Biochemist: The target is a bacterial MmcQ/YjbR family DNA-binding protein: MVTRSDVLRYAEENYKTISEHLWDKFPSYEVLRHKHNKKWYAIIMNVPKNKVGLEGDEVIDILDIKCEPEMVAPLSSREGFSRAYHMNKEHWLTVILDGTVSDEEIYSLIDTSYEMTK

The starting nanobody, numbered sequentially, is: QVQLVESGGGSVQAGGSLRLSCVASGDTFRIKYSGWFRQAPGKEREGVAALNPILRFPYYADSVKGRFTVSLDNAKNTVYLQMNSLKPEDTALYYCAAALRVRTGRLKPEVYDYWGQGTQVTVSA

Folding the sequences together gives this model.
């Protein structure tokens, strides 16, 4: 199961990214962005389950990643994915960090987003 | 470090079907994308289909969408290209390729690191 901490460690180890807290209203939201062009490639947020197509109001961690528009709809229909929360729904995708999506899949999505935004 | 061997090419009449296979060996766990390319005489090598084997997400050239399907059998380290409704324009030498890095342009030959020797597909009118 990939957690918020695992994502942050992966980004630091592989891309030398240190997360940033860009909103006073949402102190636990963490942005991963490129140093050279400041483009965002991932955002970690904590949201109620009902904001991402699940039942209940338990707060869970999610990961938004940038995605090619042609991939958004097919991937968003798979278990553990949702249409982007907060971010542009044409270009971003939400991954629910509850163990449903494998660690290999999550890291593949992060790598793809990183490459797209370089 | 990765070896790729294609098979399944042959001759078929227009409207027919063929299934190509690509068996991968070596450091197959490093493969980020598998791709199918083709080259007709006097033309540049062009991308036909690609697959992210982890996400199992396919990519297709517009010319083959709805007719060709790429798939993976992990147990056999084999990527398939199912080619249906074949046209004479599909006649080419078909290559399997593997990329070890995530890059944009998954249907561009420049992003692939390892290549098979090719298998001929001939579609007669």
């Amino acid at each position: 199961m990939v957690t918020r901490s695992d994502v942050l460690r992966y980004a630091e180890e592989n891309y030398k990214t240190i997360s940033e807290h860009l909103w006073d209203k949402f102190p636990s939201y963490e942005v991963l962005r490129h140093k050279h062009n400041k483009k965002w490639y991932a955002i970690i947020m904590n949201v109620p389950k009902n904001k991402v197509g699940l039942e209940g109001d338990e707060v869970i961690d999610i990961l938004d990643i940038k995605c090619e528009p042609e991939m958004v709809a097919p991937l968003s229909s798979r278990e553990g994915f949702s249409r982007a929360y907060h971010m542009n729904k044409e270009h971003w995708l939400t991954v629910i960090l509850d163990g449903t999506v494998s660690d290999e899949e999550i890291y593949s999505l992060i790598d793809t987003s990183y490459e797209m935004t370089k | 470090q990765v070896q790729l061997v294609e098979s399944g090419g042959g001759s078929v009449q227009a409207g027919g079907s063929l299934r190509l296979s690509c068996v991968a060996s070596g450091d197959t766990f490093r493969i980020k994308y598998s791709g199918w390319f083709r080259q007709a005489p006097g033309k540049e090598r062009e991308g036909v289909a690609a697959l992210n084997p982890i996400l199992r997400f396919p990519y297709y050239a517009d010319s083959v969408k709805g007719r060709f399907t790429v798939s993976l059998d992990n147990a056999k380290n084999t990527v398939y290209l199912q080619m249906n409704s074949l046209k004479p324009e599909d006649t080419a030498l078909y290559y399997c390729a593997a990329a070890l890095r995530v890059r944009t342009g998954r249907l561009k030959p420049e992003v692939y690191d390892y290549w098979g020797q090719g298998t001929q597909v001939t579609v007669s009118a």

Structural biologist: All structures and binding effects here are computed, and only experiments could confirm them.

Biochemist: Claim: N52H with L55H is predicted to bind better than the starting design. Agree?

Structural biologist: Disagree; it's predicted to bind far worse. In CDR2, Asn52 hydrogen-bonds to target Ser108, while Leu55 rests against target Glu105 and Leu109. With histidines there, no reliable pose emerges. Rigid, polar rings may fit poorly.

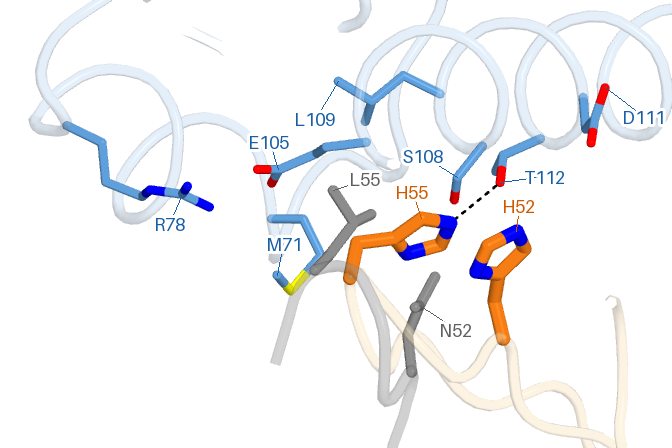
L55H and N52H near target Glu105, Ser108 and Leu109, with old side chains gray, new ones orange and target residues blue. Here and below, any dashes link polar atoms that lie close in one sampled model; only those that persist from model to model count as bonds in the text.

Biochemist: What's the predicted outcome of V102T with R106H, both in CDR3?

Structural biologist: An improvement, making this the incumbent. Threonine keeps valine's branched shape and its contacts with target Asp111, Thr112 and Glu115, and its hydroxyl may suit those polar neighbors. His106 trades arginine's salt bridge to target Glu68 for a hydrogen bond. Binder Tyr59 also gains a hydrogen bond to Glu68 and contact with target Glu70.

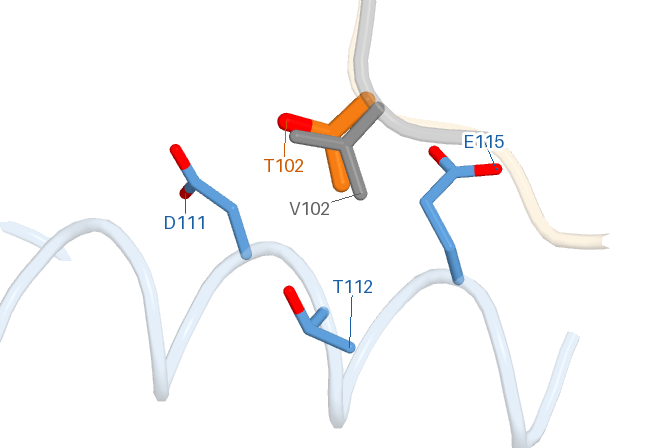
V102T beside target Asp111, Thr112 and Glu115.

Biochemist: If we make T102S and T104I, do we lose predicted affinity?

Structural biologist: Yes, it falls sharply. Ile104 touches target Glu115 and Met116 as threonine does, but Ser102 loses target Thr112 and Glu115, keeping only Asp111. That suggests threonine's methyl group matters.

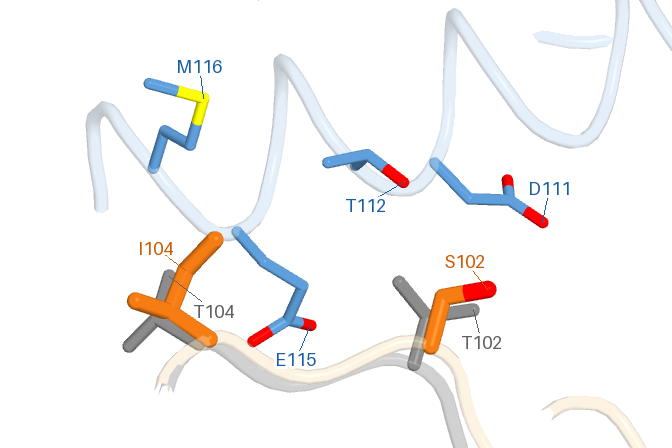
T102S and T104I with target Asp111, Thr112, Glu115 and Met116.

Biochemist: Does L55P with R56A leave predicted binding unchanged?

Structural biologist: No, it drops steeply. Pro55 lies against target Leu75, Glu105 and Leu109 but lacks leucine's backbone hydrogen bond to target Arg78, and Ala56 loses arginine's faint contact there. The hydrogen bond to target Ser108 passes from binder Asn52 to the Ile54 backbone. Proline may be distorting the loop.

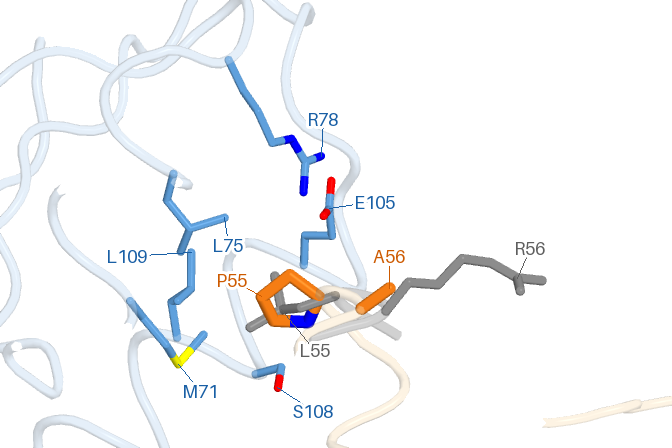
L55P and R56A near target Leu75, Arg78, Glu105 and Leu109.

Biochemist: Were the binder to carry L55R and T104R, how would it fare?

Structural biologist: Likely far worse than the incumbent, with no dependable pose. Although target glutamates are nearby, Leu55 also touches target Leu109 and Thr104 touches target Met116. Those greasy neighbors may resist a long, charged side chain.

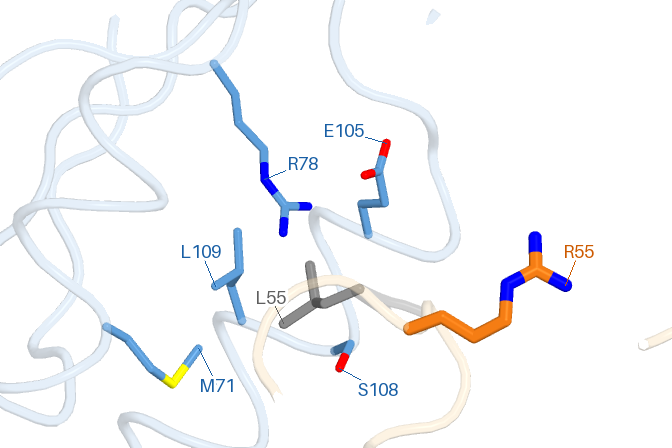
L55R laid onto the earlier design's pose, near target Arg78, Glu105 and Leu109.

Biochemist: Give me a call on F57L, Y59N and T102S together: keep, cut or indifferent?

Structural biologist: Cut; predicted binding worsens greatly, and the placement becomes uncertain. Between them, the CDR2 rings of Phe57 and Tyr59 cover target Glu68, Glu70, Met71 and Pro74. Removing both while trimming Thr102 probably sacrifices too much contact.

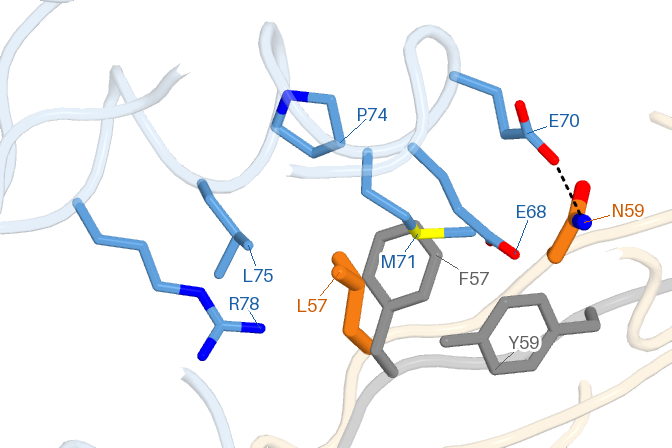
F57L and Y59N near target Glu68, Glu70, Met71 and Pro74.

Biochemist: Claim: the R56I, Y59F, T104V design beats the incumbent. Agree?

Structural biologist: Agree, it's predicted to bind better and takes over. Ile56 makes a backbone hydrogen bond to target Arg78, which arginine only grazes, perhaps because like charges repel. Phe59 gives up target Glu68 but stays on Glu70 and Met71. Val104 keeps target Glu115 and Met116, and may suit the methionine better. No mutation can be credited alone.

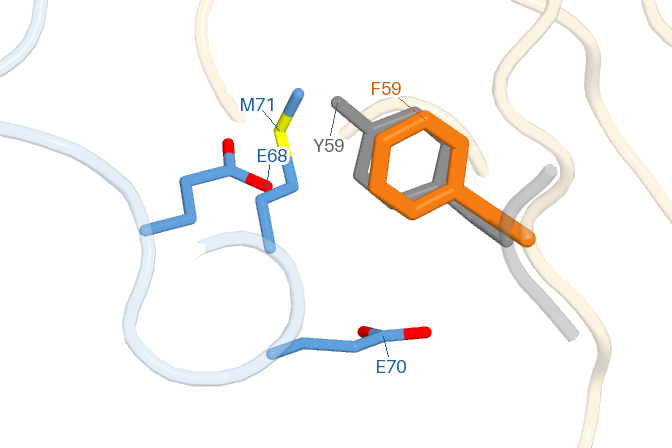
Y59F beside target Glu68, Glu70 and Met71.

Biochemist: What's the predicted outcome of F59I with T102I?

Structural biologist: A large reduction. Ile59 has no lasting target contact, apparently lacking the ring's reach. Ile102 exchanges target Glu115 for Ser108, and binder His106 loses its hydrogen bond to target Glu68.

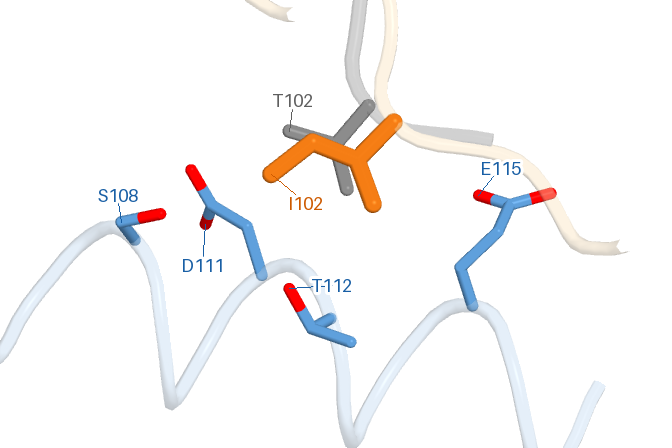
T102I among target Ser108, Asp111, Thr112 and Glu115.

Biochemist: If we make F57D and R103H, do we lose predicted affinity?

Structural biologist: Yes, heavily, and no convincing pose remains. Arg103 in CDR3 only brushes target Glu115, whereas Phe57 sits on target Met71, Pro74 and Leu75. I suspect the carboxylate is unwelcome on that hydrophobic patch.

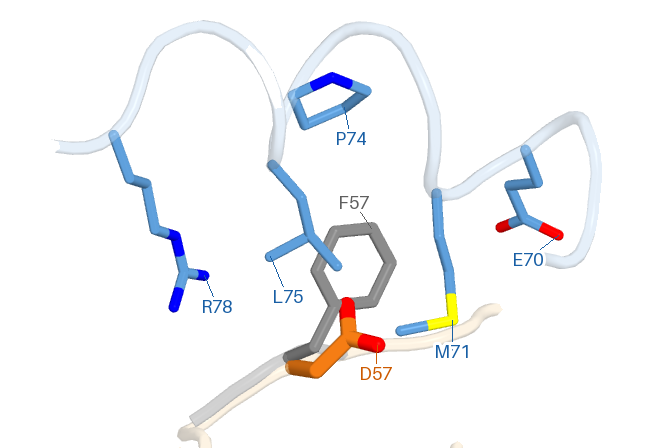
F57D laid onto the earlier design's pose, near target Met71, Pro74 and Leu75.

Biochemist: Does F57Y with F59Y leave predicted binding unchanged?

Structural biologist: No, it goes far down. Tyr57 hydrogen-bonds to the backbone of target Glu70 but leaves Leu75. Tyr59 leaves Glu70 and hydrogen-bonds to target Glu68, while binder His106 loses that bond. An earlier incumbent tolerates Tyr59, so Tyr57 is the likelier problem.

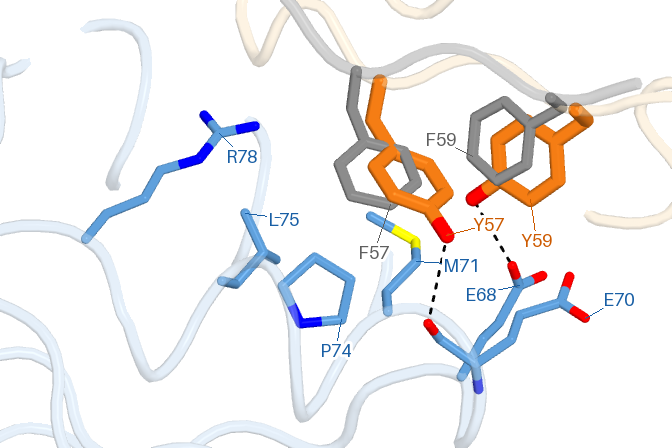
F57Y and F59Y with target Glu68, Glu70, Met71 and Leu75.

Biochemist: Were the binder to carry L55Q and H106F, how would it fare?

Structural biologist: Likely much worse, and its position is unresolved. Glutamine makes the contact with target Leu109 polar, while phenylalanine cannot replace histidine's hydrogen bond to target Glu68. Either mismatch could be responsible.

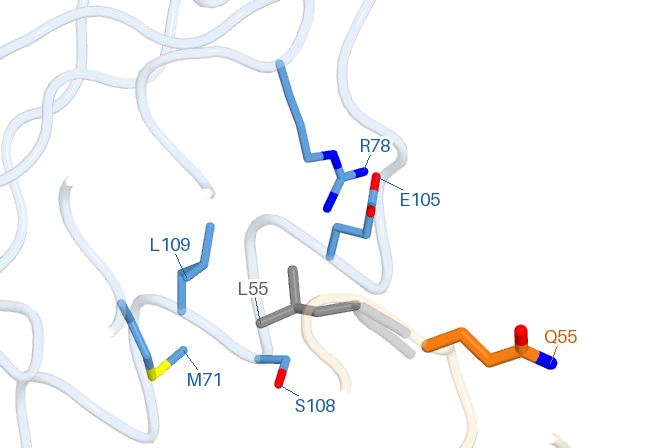
L55Q near target Arg78, Glu105 and Leu109.

Biochemist: Your call on F57W with T102K?

Structural biologist: Cut; predicted binding is far weaker, with no trustworthy pose. Tryptophan may be too large for Phe57's place on target Met71, Pro74 and Leu75. Lysine could complement target Asp111 and Glu115, but may not fit where compact threonine does.

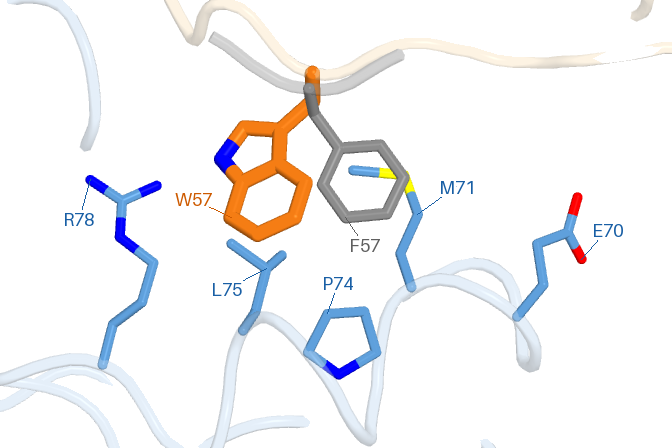
F57W near target Met71, Pro74 and Leu75.

Biochemist: Claim: I56N with F59V improves on the incumbent. Agree?

Structural biologist: Disagree; it's predicted to bind much worse. Asn56 loses the backbone hydrogen bond to target Arg78. Val59 comes away from target Glu70 and Met71, and binder His106 loses its bond to target Glu68, just as with Ile59. Position 59 seems to need a ring.

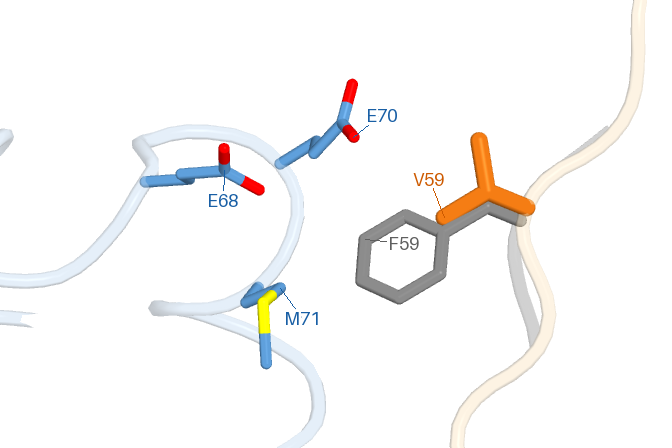
F59V near target Glu68, Glu70 and Met71.

Biochemist: What's the predicted outcome of I56W with F57I?

Structural biologist: A large reduction. Trp56 only skims target Arg78, without the backbone bond. Ile57 keeps target Met71 and Leu75 but misses Pro74, and binder Asn52 loses its bond to target Ser108. Hydrophobicity without the matching shape appears insufficient.

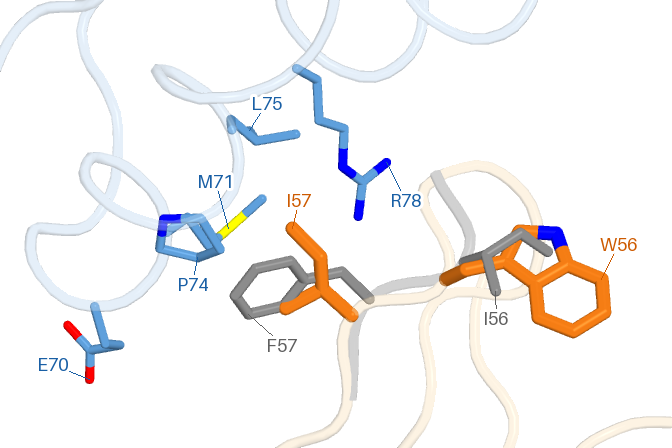
F57I and I56W with target Met71, Pro74, Leu75 and Arg78.

Biochemist: If we make Y33H and V104F, do we lose predicted affinity?

Structural biologist: Yes, though less drastically. His33 in CDR1 loses tyrosine's light touch on target Thr112. Phe104 adds target Glu68 to Glu115 and Met116, but binder Asn52 loses its bond to target Ser108, and Thr102 leaves Glu115. The bulky ring may nudge the binder aside.

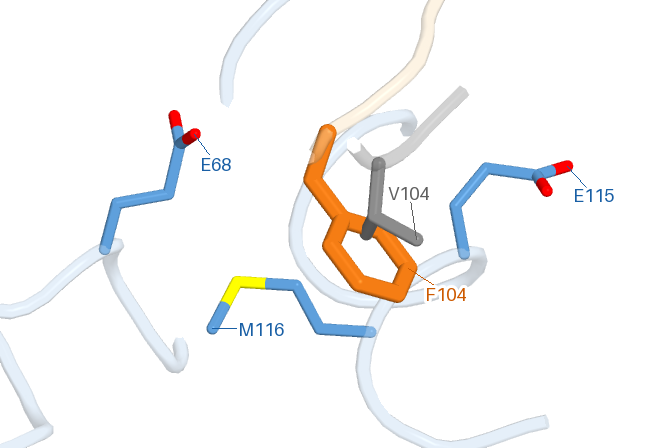
V104F beside target Glu68, Glu115 and Met116.

Biochemist: Does G105D with H106R leave predicted binding unchanged?

Structural biologist: No, it goes up, giving a new incumbent. Arg106 restores the original salt bridge to target Glu68, plausibly stronger than histidine's hydrogen bond. Neither glycine nor aspartate at 105 steadily touches the target, so contacts don't explain any contribution there.

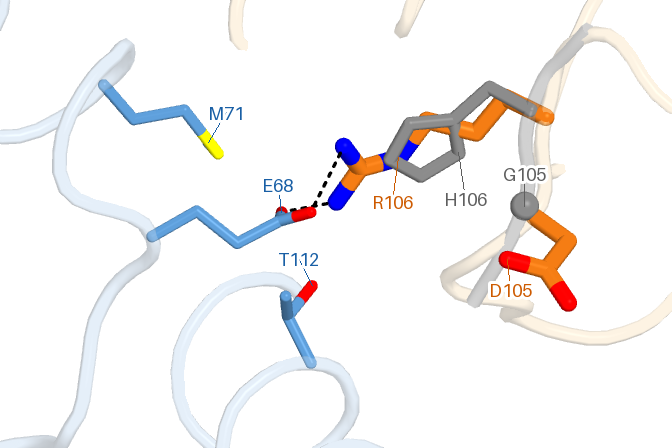
H106R and G105D near target Glu68, Met71 and Thr112.

Biochemist: Were the binder to carry A99L and V104I, how would it fare?

Structural biologist: Likely better than the incumbent, so both are kept. Ile104 holds target Glu115 and Met116 and also reaches Glu68, perhaps without phenylalanine's crowding, though binder Ile54 leaves target Ser108. Leu99 in CDR3, like alanine, makes no steady target contact, so its role is unclear. Ile104's presence here also points toward Ser102 as the trouble in their earlier pairing.

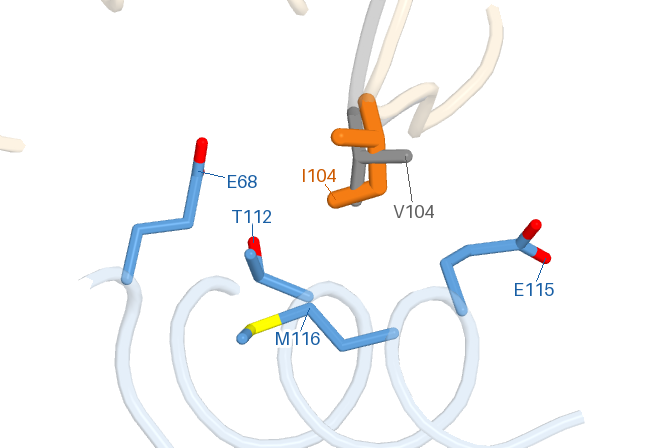
V104I with target Glu68, Glu115 and Met116.

Biochemist: Which design is best overall?

Structural biologist: That one, with a confidently modelled interface and far better predicted binding than the start. It carries R56I, Y59F, A99L, V102T, T104I and G105D: QVQLVESGGGSVQAGGSLRLSCVASGDTFRIKYSGWFRQAPGKEREGVAALNPILIFPFYADSVKGRFTVSLDNAKNTVYLQMNSLKPEDTALYYCAALLRTRIDRLKPEVYDYWGQGTQVTVSA

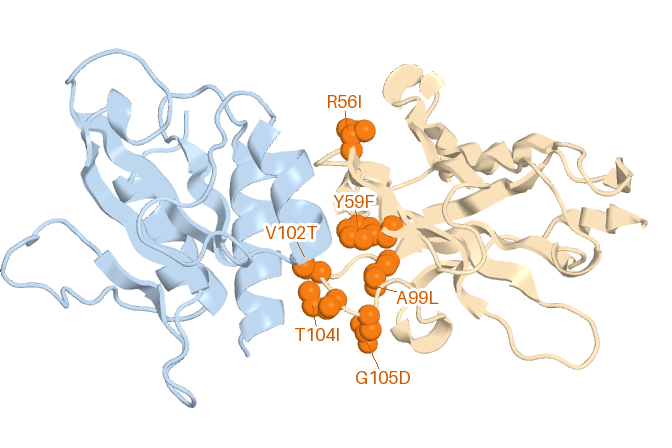
The whole final complex, target pale blue and binder pale orange, with side chains that differ from the start as orange spheres.

Biochemist: What does this target want from a binder?

Structural biologist: The predictions favor close-fitting hydrophobic side chains on its helices, anchored by a few polar bonds. In CDR2, that means Phe57 on target Met71, Pro74 and Leu75, and an aromatic ring at 59 on target Glu70 and Met71. Ile54 meets target Glu104 and Glu105, and Leu55 meets target Glu105 and Leu109. The backbones of Leu55 and Ile56 hydrogen-bond to target Arg78, and Asn52 bonds to target Ser108.

In CDR3, they favor compact Thr102 against target Asp111 and Thr112, a branched aliphatic residue at 104 against target Glu115 and Met116, and Arg106 paired with target Glu68.

They disfavor replacing Leu55 or Phe57, losing the ring at 59, resizing Thr102, and placing charges against hydrophobic patches. Because the mutations come in groups, each single-position preference remains an inference.